Tuning a minibinder against the ribonuclease P protein

Target, the ribonuclease P protein component from Flavobacteriales: MRYTLKKKESLKSKNYFDAIFAHGSSAKEFPIRAIYIEFNQENFSNTRIPSFSQVAFSVPKKRFKRAVDRNRIKRQLREAYRLNKHLLATPHAVIFVYLAKDEFPTVKVTKAMISLLVRVNEK

Starting binder, 66 residues: NDIIRIILIRKVRKSYDFEPYLDNEGLSDDERRRYLKSMKKFFIMMLAAFLLKNGVSVDDDDDDDQ

This is the structural model for those sequences.
């Protein structure tokens, strides 16, 4: 069987896309929204899944046009997650999206992150 | 179906800035770059799948206000 590397990656991507479409969830704790799916065989049948969580932080370019501002917010999100990631008991894929129009104090960002990690970990 | 997926993926890539979380201890610079690139592709696709499912922008201020 001759498949290019591109075709192999495309099939994997489609399988993940379909799983997230079917089983993905969302939770909001302003100023953060979490979009998430647990890595388990029920959600990703016939698909190889990671044994550890995969996480990303995102800031809409529409609300924060300067990269320096987006990087500062992403750093806040990353540090809040790093210090509290132990709250996830099982592997998940998660995107934390920043929703506010303005920057928030680190305390509020961290409180929202903790609340989201608890909610993502619930069944 | 595939056309809609491609359009959404392109829109997400243009509209959102993504930073994958990476604990890069023990990784070479090349390994880190490859991993970050792969994760970025995955999360662009993940957000696109969410948007298709729900038909709602994640950057709306459906909440408000504080």
């Amino acid at each position: 069987m001759r498949y290019t590397l591109k075709k192999k990656e495309s099939l994997k991507s489609k399988n993940y896309f379909d799983a997230i479409f079917a089983h993905g969830s969302s939770a909001k704790e302003f100023p953060i929204r979490a979009i998430y799916i647990e890595f388990n065989q029920e959600n990703f049948s016939n698909t190889r899944i990671p044994s550890f969580s995969q996480v990303a932080f995102s800031v809409p370019k529409k609300r924060f046009k300067r990269a320096v501002d987006r990087n500062r917010i992403k750093r806040q999100l990353r540090e809040a997650y790093r210090l509290n990631k132990h709250l996830l008991a099982t592997p998940h894929a998660v995107i934390f999206v920043y929703l506010a129009k303005d920057e928030f104090p680190t305390v509020k960002v961290t409180k929202a992150m903790i609340s989201l990690l608890v909610r993502v970990n619930e069944k | 179906n595939d056309i809609i997926r491609i359009i959404l993926i392109r829109k997400v890539r243009k509209s959102y800035d993504f930073e994958p979380y990476l604990d890069n201890e023990g990784l070479s610079d090349d390994e880190r770059r490859r991993y970050l690139k792969s994760m970025k592709k995955f999360f662009i696709m993940m957000l696109a799948a969410f948007l298709l499912k729900n038909g709602v922008s994640v950057d709306d201020d459906d909440d408000d206000d504080q």

The binder's short strand pairs with the target strand running from Val55 to Val59, beside the target's basic Arg70, Lys74 and Arg78. Its second helix covers a hydrophobic patch including target Phe17, Ile20, Phe21 and Ile95, and an acidic tail follows. All structures and outcomes here are computed, and none has been checked by experiment. Each round places mutations on the best binder so far, which I call the template.

Round 1 is K14W/S15E. Binder Lys14 grazes target Lys61, and binder Ser15 makes a backbone hydrogen bond with it. The variant's affinity is estimated to be close to the template's, so the template stays. Both contacts persist, probably because neither depends much on the side chain.

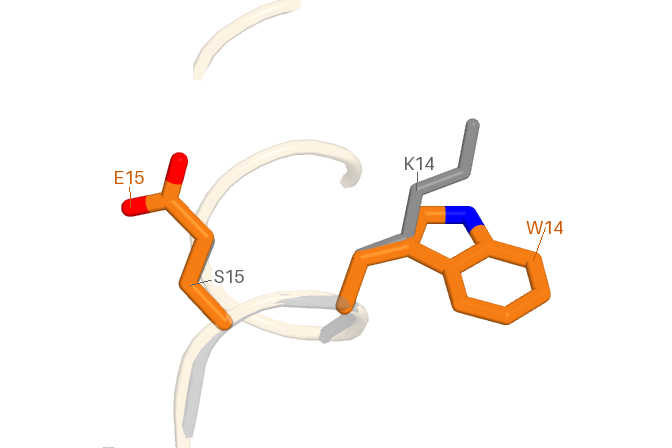
K14W/S15E, with old side chains gray and new ones orange; target residues, blue in these close-ups, are too distant to appear here. In every panel, a dashed line is a polar contact in that particular model; the text goes by what most predictions agree on, which may be fewer bonds.

Round 2 is S15D/E19D/D59Q/D62S. Besides Ser15, this changes binder Glu19, salt-bridged to target Arg78, and Asp59 and Asp62, which contact target Arg63 and Lys28. All told, the variant is predicted to bind far more weakly, with no reliable pose. A shorter acid may miss Arg78, but any of these mutations could be responsible.

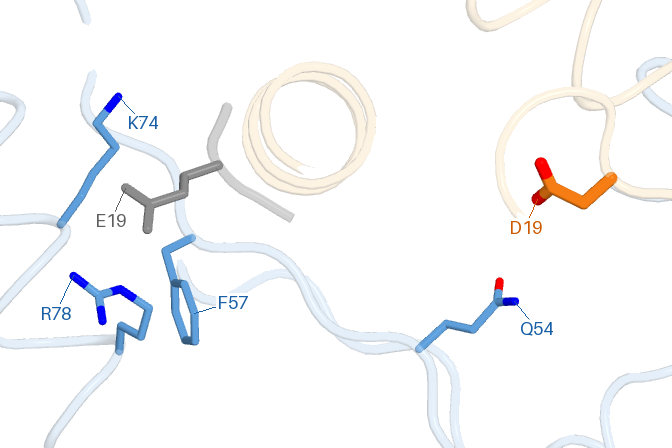
E19D overlaid on the template's pose, with target Phe57, Lys74 and Arg78.

Round 3 is K14E/Y16H/D23E/F50Y. Binder Lys14 brushes target Lys61, Tyr16 rests on target Pro60, Asp23 pairs with target Lys85, and Phe50 lies against target Ser26 and Ile35. Predicted binding strength seems higher than the template's, and this becomes the new template. The old contacts survive, while His16 and Tyr50 add hydrogen bonds to target Ser58 and Ser26, although binder Asp17 loses its bond to Ser58. The new bonds may help, as may extra negative charge near a basic target, but the effects can't be separated.

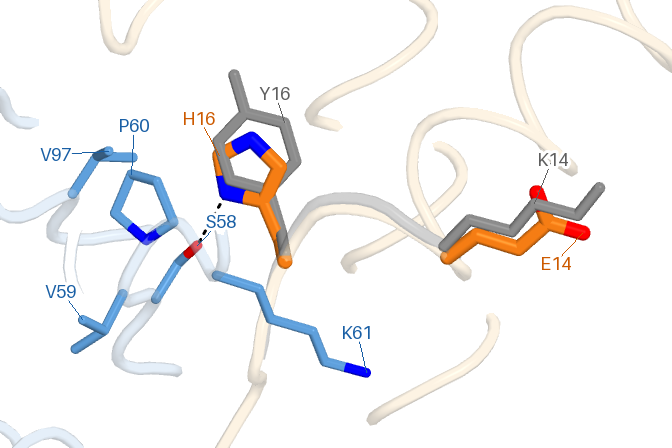
Y16H/K14E with target Ser58, Pro60 and Lys61.

Round 4 is H16F/L36R/F42L/A48V. Binder His16 touches target Ser58 and Pro60, Leu36 has no steady partner, Phe42 sits against target Tyr16, Ile20 and Ala93, and Ala48 skims target Phe17. Affinity is estimated to be far lower than the template's, and no dependable complex emerges. Losing the Phe42 ring from the hydrophobic patch is one plausible cause.

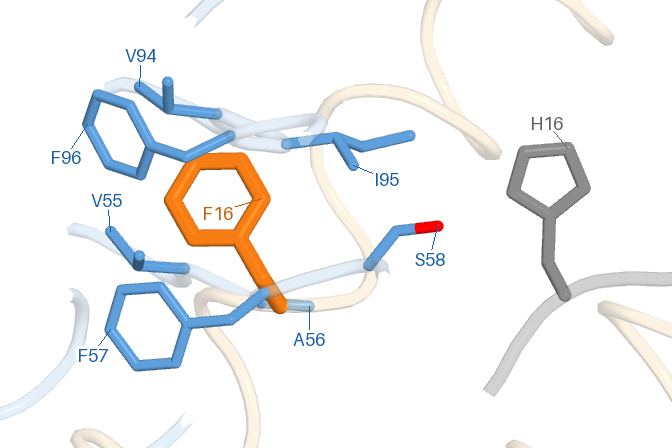
H16F overlaid on the template's pose, with target Phe57, Ser58 and Ile95.

Round 5 is P20W/D59Q. Binder Pro20 lightly touches target Val55 and Ala56, while Asp59 meets target Pro60 and Arg63. The variant is predicted to bind much more weakly, without a trustworthy pose. Tryptophan may be too bulky for the strand pairing, though D59Q, shared with round 2, is also suspect.

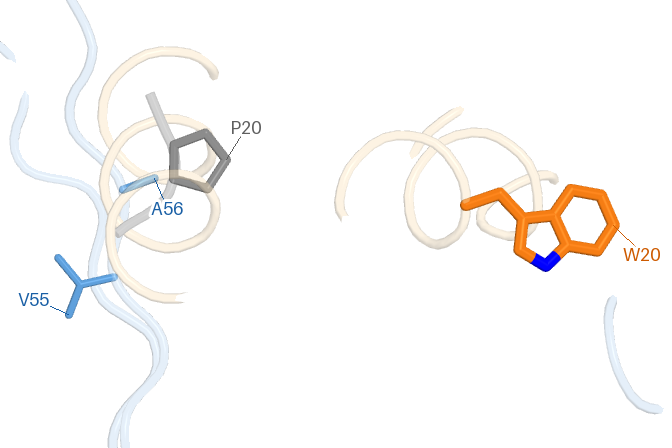
P20W overlaid on the template's pose, with target Val55 and Ala56.

Round 6 is H16N/F18D, replacing two binder strand residues that contact target Ser58. Computed binding strength seems far below the template's, and the placement is uncertain. Asparagine and aspartate are both poor strand formers, and trading the Phe18 ring for a charge probably costs packing too.

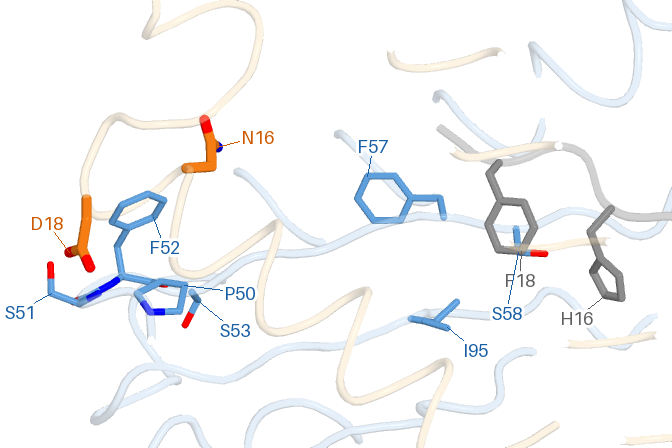
H16N/F18D overlaid on the template's pose, with target Phe57, Ser58 and Ile95.

Round 7 is P20V/D61I. Binder Pro20 skims target Val55 and Ala56, and in this template Asp61 forms a salt bridge with target Arg33. Affinity is estimated to be higher than the template's, so both mutations carry forward. Val20 still makes only light contact, Ile61 settles against target Val97, and binder Glu19 gains packing with target Arg78. Valine suits a strand better than proline, and isoleucine covers a nonpolar spot, so either could explain the gain.

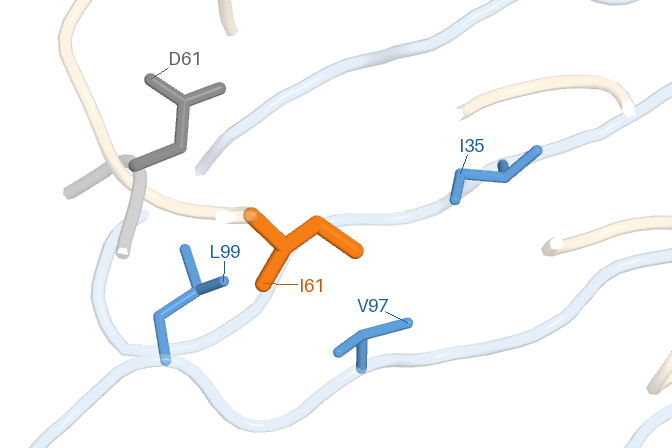
D61I with target Ile35, Val97 and Leu99, the earlier binder overlaid on the new pose.

Round 8 is S15D/F43L. Binder Ser15 has its backbone bond to target Lys61, and Phe43 spans target Gln54, Val55, Ala56, Val94 and Ile95. All told, the variant is predicted to bind more weakly and is dropped. Asp15 keeps the backbone bond, but Leu43 no longer reaches Val94, suggesting that leucine underfills this space.

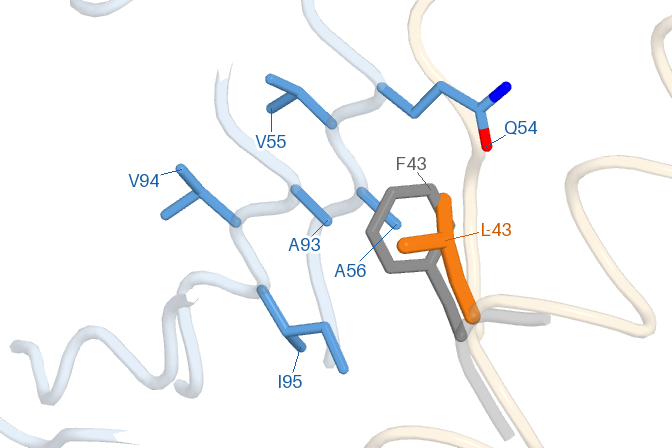
F43L with target Ala56, Val94 and Ile95.

Round 9 is M39Q/F43L, combining the same Phe43 mutation with one at binder Met39, which leans on target Gln54. Modelled binding strength seems lower than the template's. Gln39 hydrogen bonds to Gln54, but binder Tyr35 loses its own bond there, and Leu43 again misses target Val94. The repeat points toward F43L, although it is never tested alone.

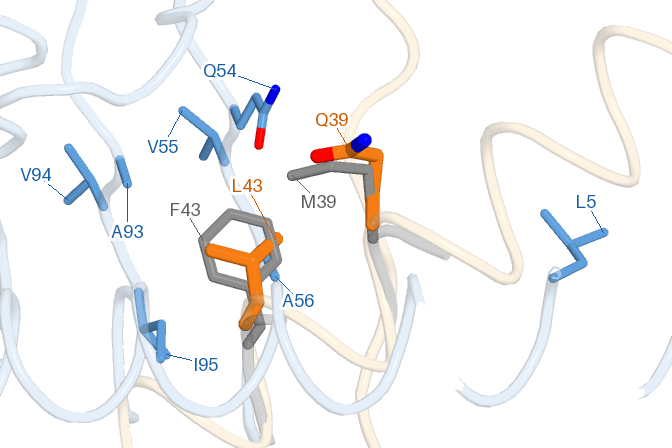
M39Q/F43L with target Gln54, Val94 and Ile95.

Round 10 is R5F/E25N/Y35D/A49L. Binder Arg5 contacts target Lys14, Phe17 and Asp18, Glu25 grazes target Met1, Tyr35 bonds to target Gln54, and Ala49 nestles among target Phe17, Ile20 and Phe21. Estimated affinity falls far below the template's, with no convincing pose. Leucine may not fit where alanine already touches the patch, though the other mutations could contribute.

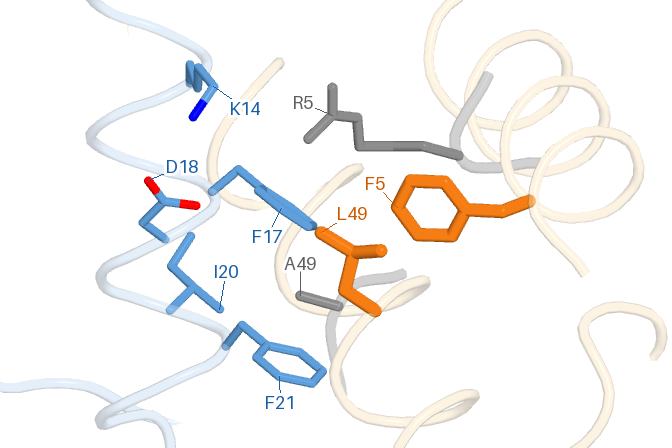
A49L/R5F with target Phe17, Asp18, Ile20 and Phe21.

Round 11 is E31Y/A49N. Binder Glu31 has no lasting contact, while Ala49 faces that same patch. The variant is predicted to bind far more weakly, and again the pose is unreliable. A49N is the likelier cause, since it pushes a larger, polar group into a snug hydrophobic site.

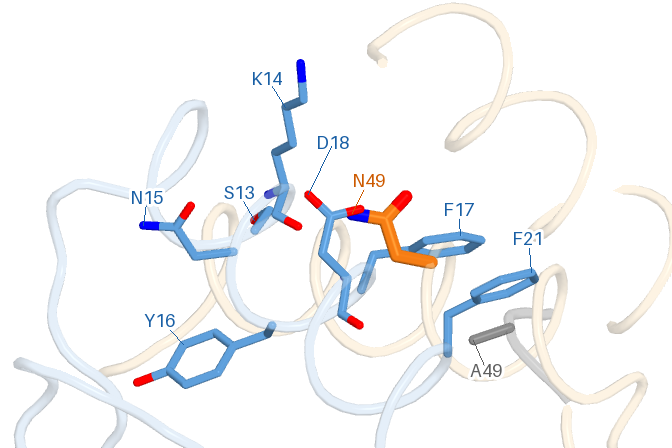
A49N overlaid on the template's pose, with target Tyr16, Phe17 and Phe21.

Round 12 is I9Q/D17K/E19Y/D62I. Binder Ile9 rests on target Phe17, while the acids form salt bridges: Asp17 with target Arg70 and Lys74, Glu19 with target Arg78, and Asp62 with target Arg63. Predicted binding strength seems level with the template's, and the template is retained. Those bridges vanish and Gln9 only brushes Phe17, but the strand's backbone bonds hold. Tyr19 lies against target Phe57, Val59, Arg70 and Lys74 and hydrogen bonds to target Asn71, while Ile62 meets target Pro60, Arg63 and Leu99. The added packing may offset the lost charge pairs.

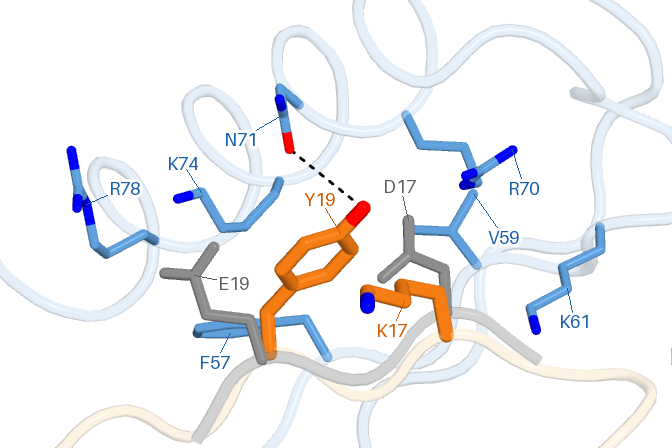
E19Y/D17K with target Phe57, Arg70, Asn71, Lys74 and Arg78.

Round 13 is D17G/E19M/A49L/Q66S. It changes the binder's two salt-bridging strand acids, the tightly enclosed Ala49, and Gln66, which has no regular partner. Affinity is estimated to be much lower than the template's, and the complex is poorly defined. Enlarging Ala49 is again the main suspect, and a flexible glycine could also loosen the strand.

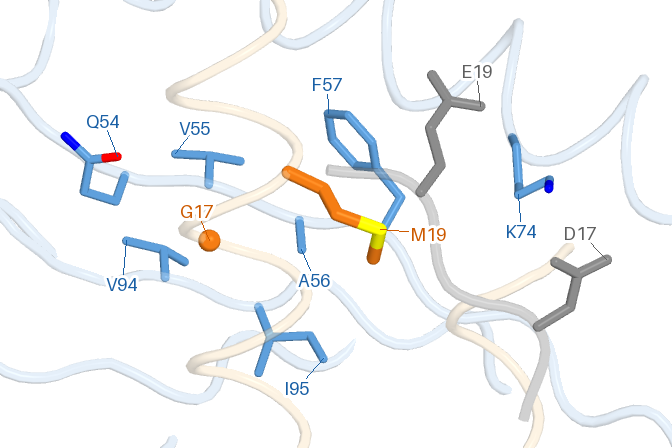
D17G/E19M overlaid on the template's pose, with target Ala56, Phe57 and Lys74.

Round 14 is I9V/E14A/L47A/A48G. Binder Ile9 sits on target Phe17, and the rest touch lightly: Glu14 at target Lys61, Leu47 at target Ile35, Ser58 and Val97, and Ala48 at Phe17. All told, the variant is predicted to bind more weakly. Val9 loses steady contact, Ala47 only grazes target Ile95, and binder Phe43 slips off target Val94. Trimming side chains and introducing glycine may unsettle the second helix.

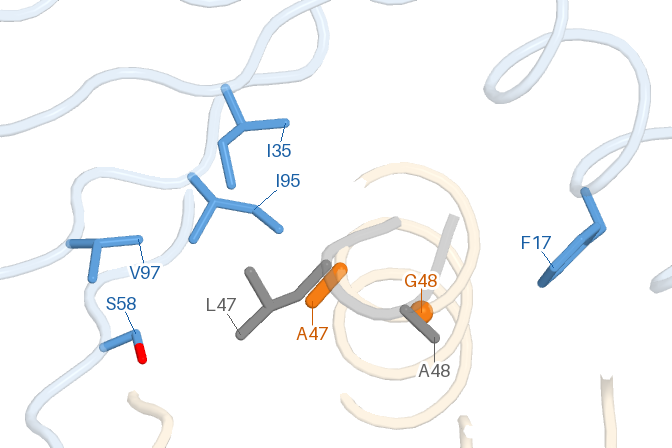
L47A/A48G with target Phe17, Ile35, Ile95 and Val97.

Round 15 is R5I/H16F/M45Y/Y50H. Binder Arg5 pairs with target Asp18 but sits near the like-charged target Lys14, and His16 bonds to target Ser58. Binder Met45 touches target Tyr16 and Phe17, and Tyr50 now lies against target Ser26, Arg33 and Ile35. Computed binding strength seems level with the template's, which stays. Ile5 and Tyr45 keep contact with target Phe17, Phe16 with target Pro60, and His50 with target Ile35. The His16 hydrogen bond therefore looks dispensable, and H16F alone is unlikely to explain round 4.

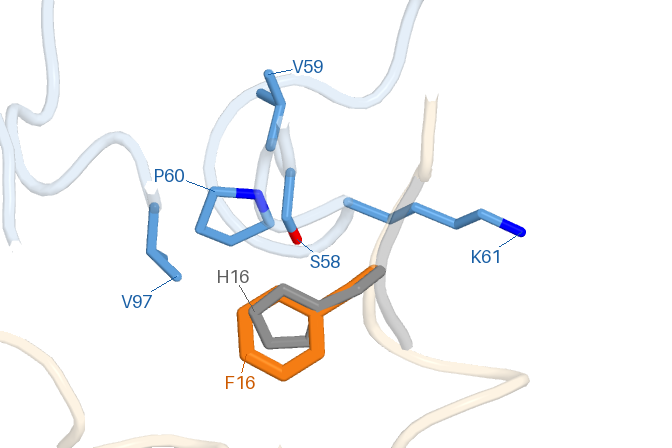
H16F with target Ser58, Val59 and Pro60.

Round 16 is I9L/E14K. Binder Ile9 touches target Phe17, and Glu14 skims target Lys61. Affinity is estimated to be close to the template's, so neither mutation is kept. Leu9 drifts off Phe17 and the restored lysine still grazes Lys61, suggesting that both positions are peripheral and that K14E contributed little in round 3.

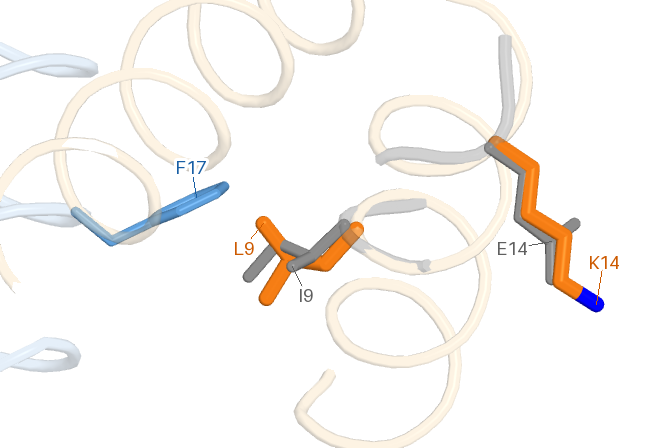
I9L/E14K with target Phe17.

The best design is the round 7 template, carrying K14E/Y16H/P20V/D23E/F50Y/D61I. It has a confidently modelled interface and is predicted to bind more strongly than the start.

Final binder: NDIIRIILIRKVRESHDFEVYLENEGLSDDERRRYLKSMKKFFIMMLAAYLLKNGVSVDDIDDDDQ

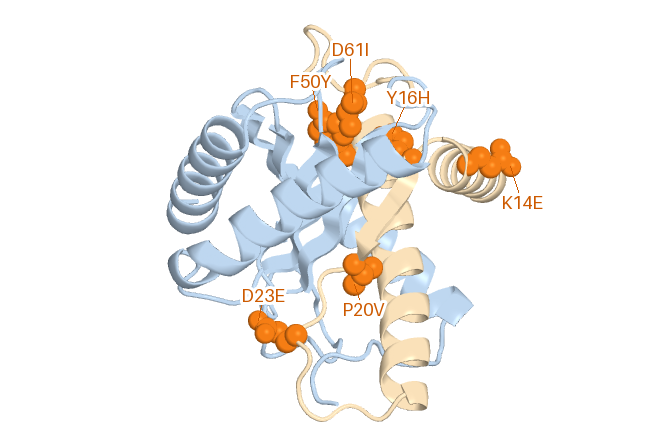
The final complex, with the target pale blue, the binder pale orange and side chains that differ from the start as orange spheres.

For this target, the predictions favor a binder strand whose backbone pairs with target Val55, Phe57 and Val59. The best design supports it with binder Phe18 against target Ser58 and Ile95, valine at 20, and Tyr21 against target Arg78 and Tyr81. Acids at binder 17 and 19 suit the basic surroundings, but appear replaceable when new packing compensates. Glycine, very bulky residues at 20 and a charge at 18 are best avoided.

On the second helix, the predictions favor phenylalanine at binder 43, probably also at 42, and a small alanine at 49, with the unvaried Met46 covering target Ile20 and Ile95. Larger residues at 49 and wholesale trimming of this helix look costly. In the tail, a hydrophobic residue at binder 61 fits against target Val97, and Asp59 is safer kept, while binder positions 9, 14 and 16 seem more forgiving. Since mutations always arrive in groups, each preference remains an inference.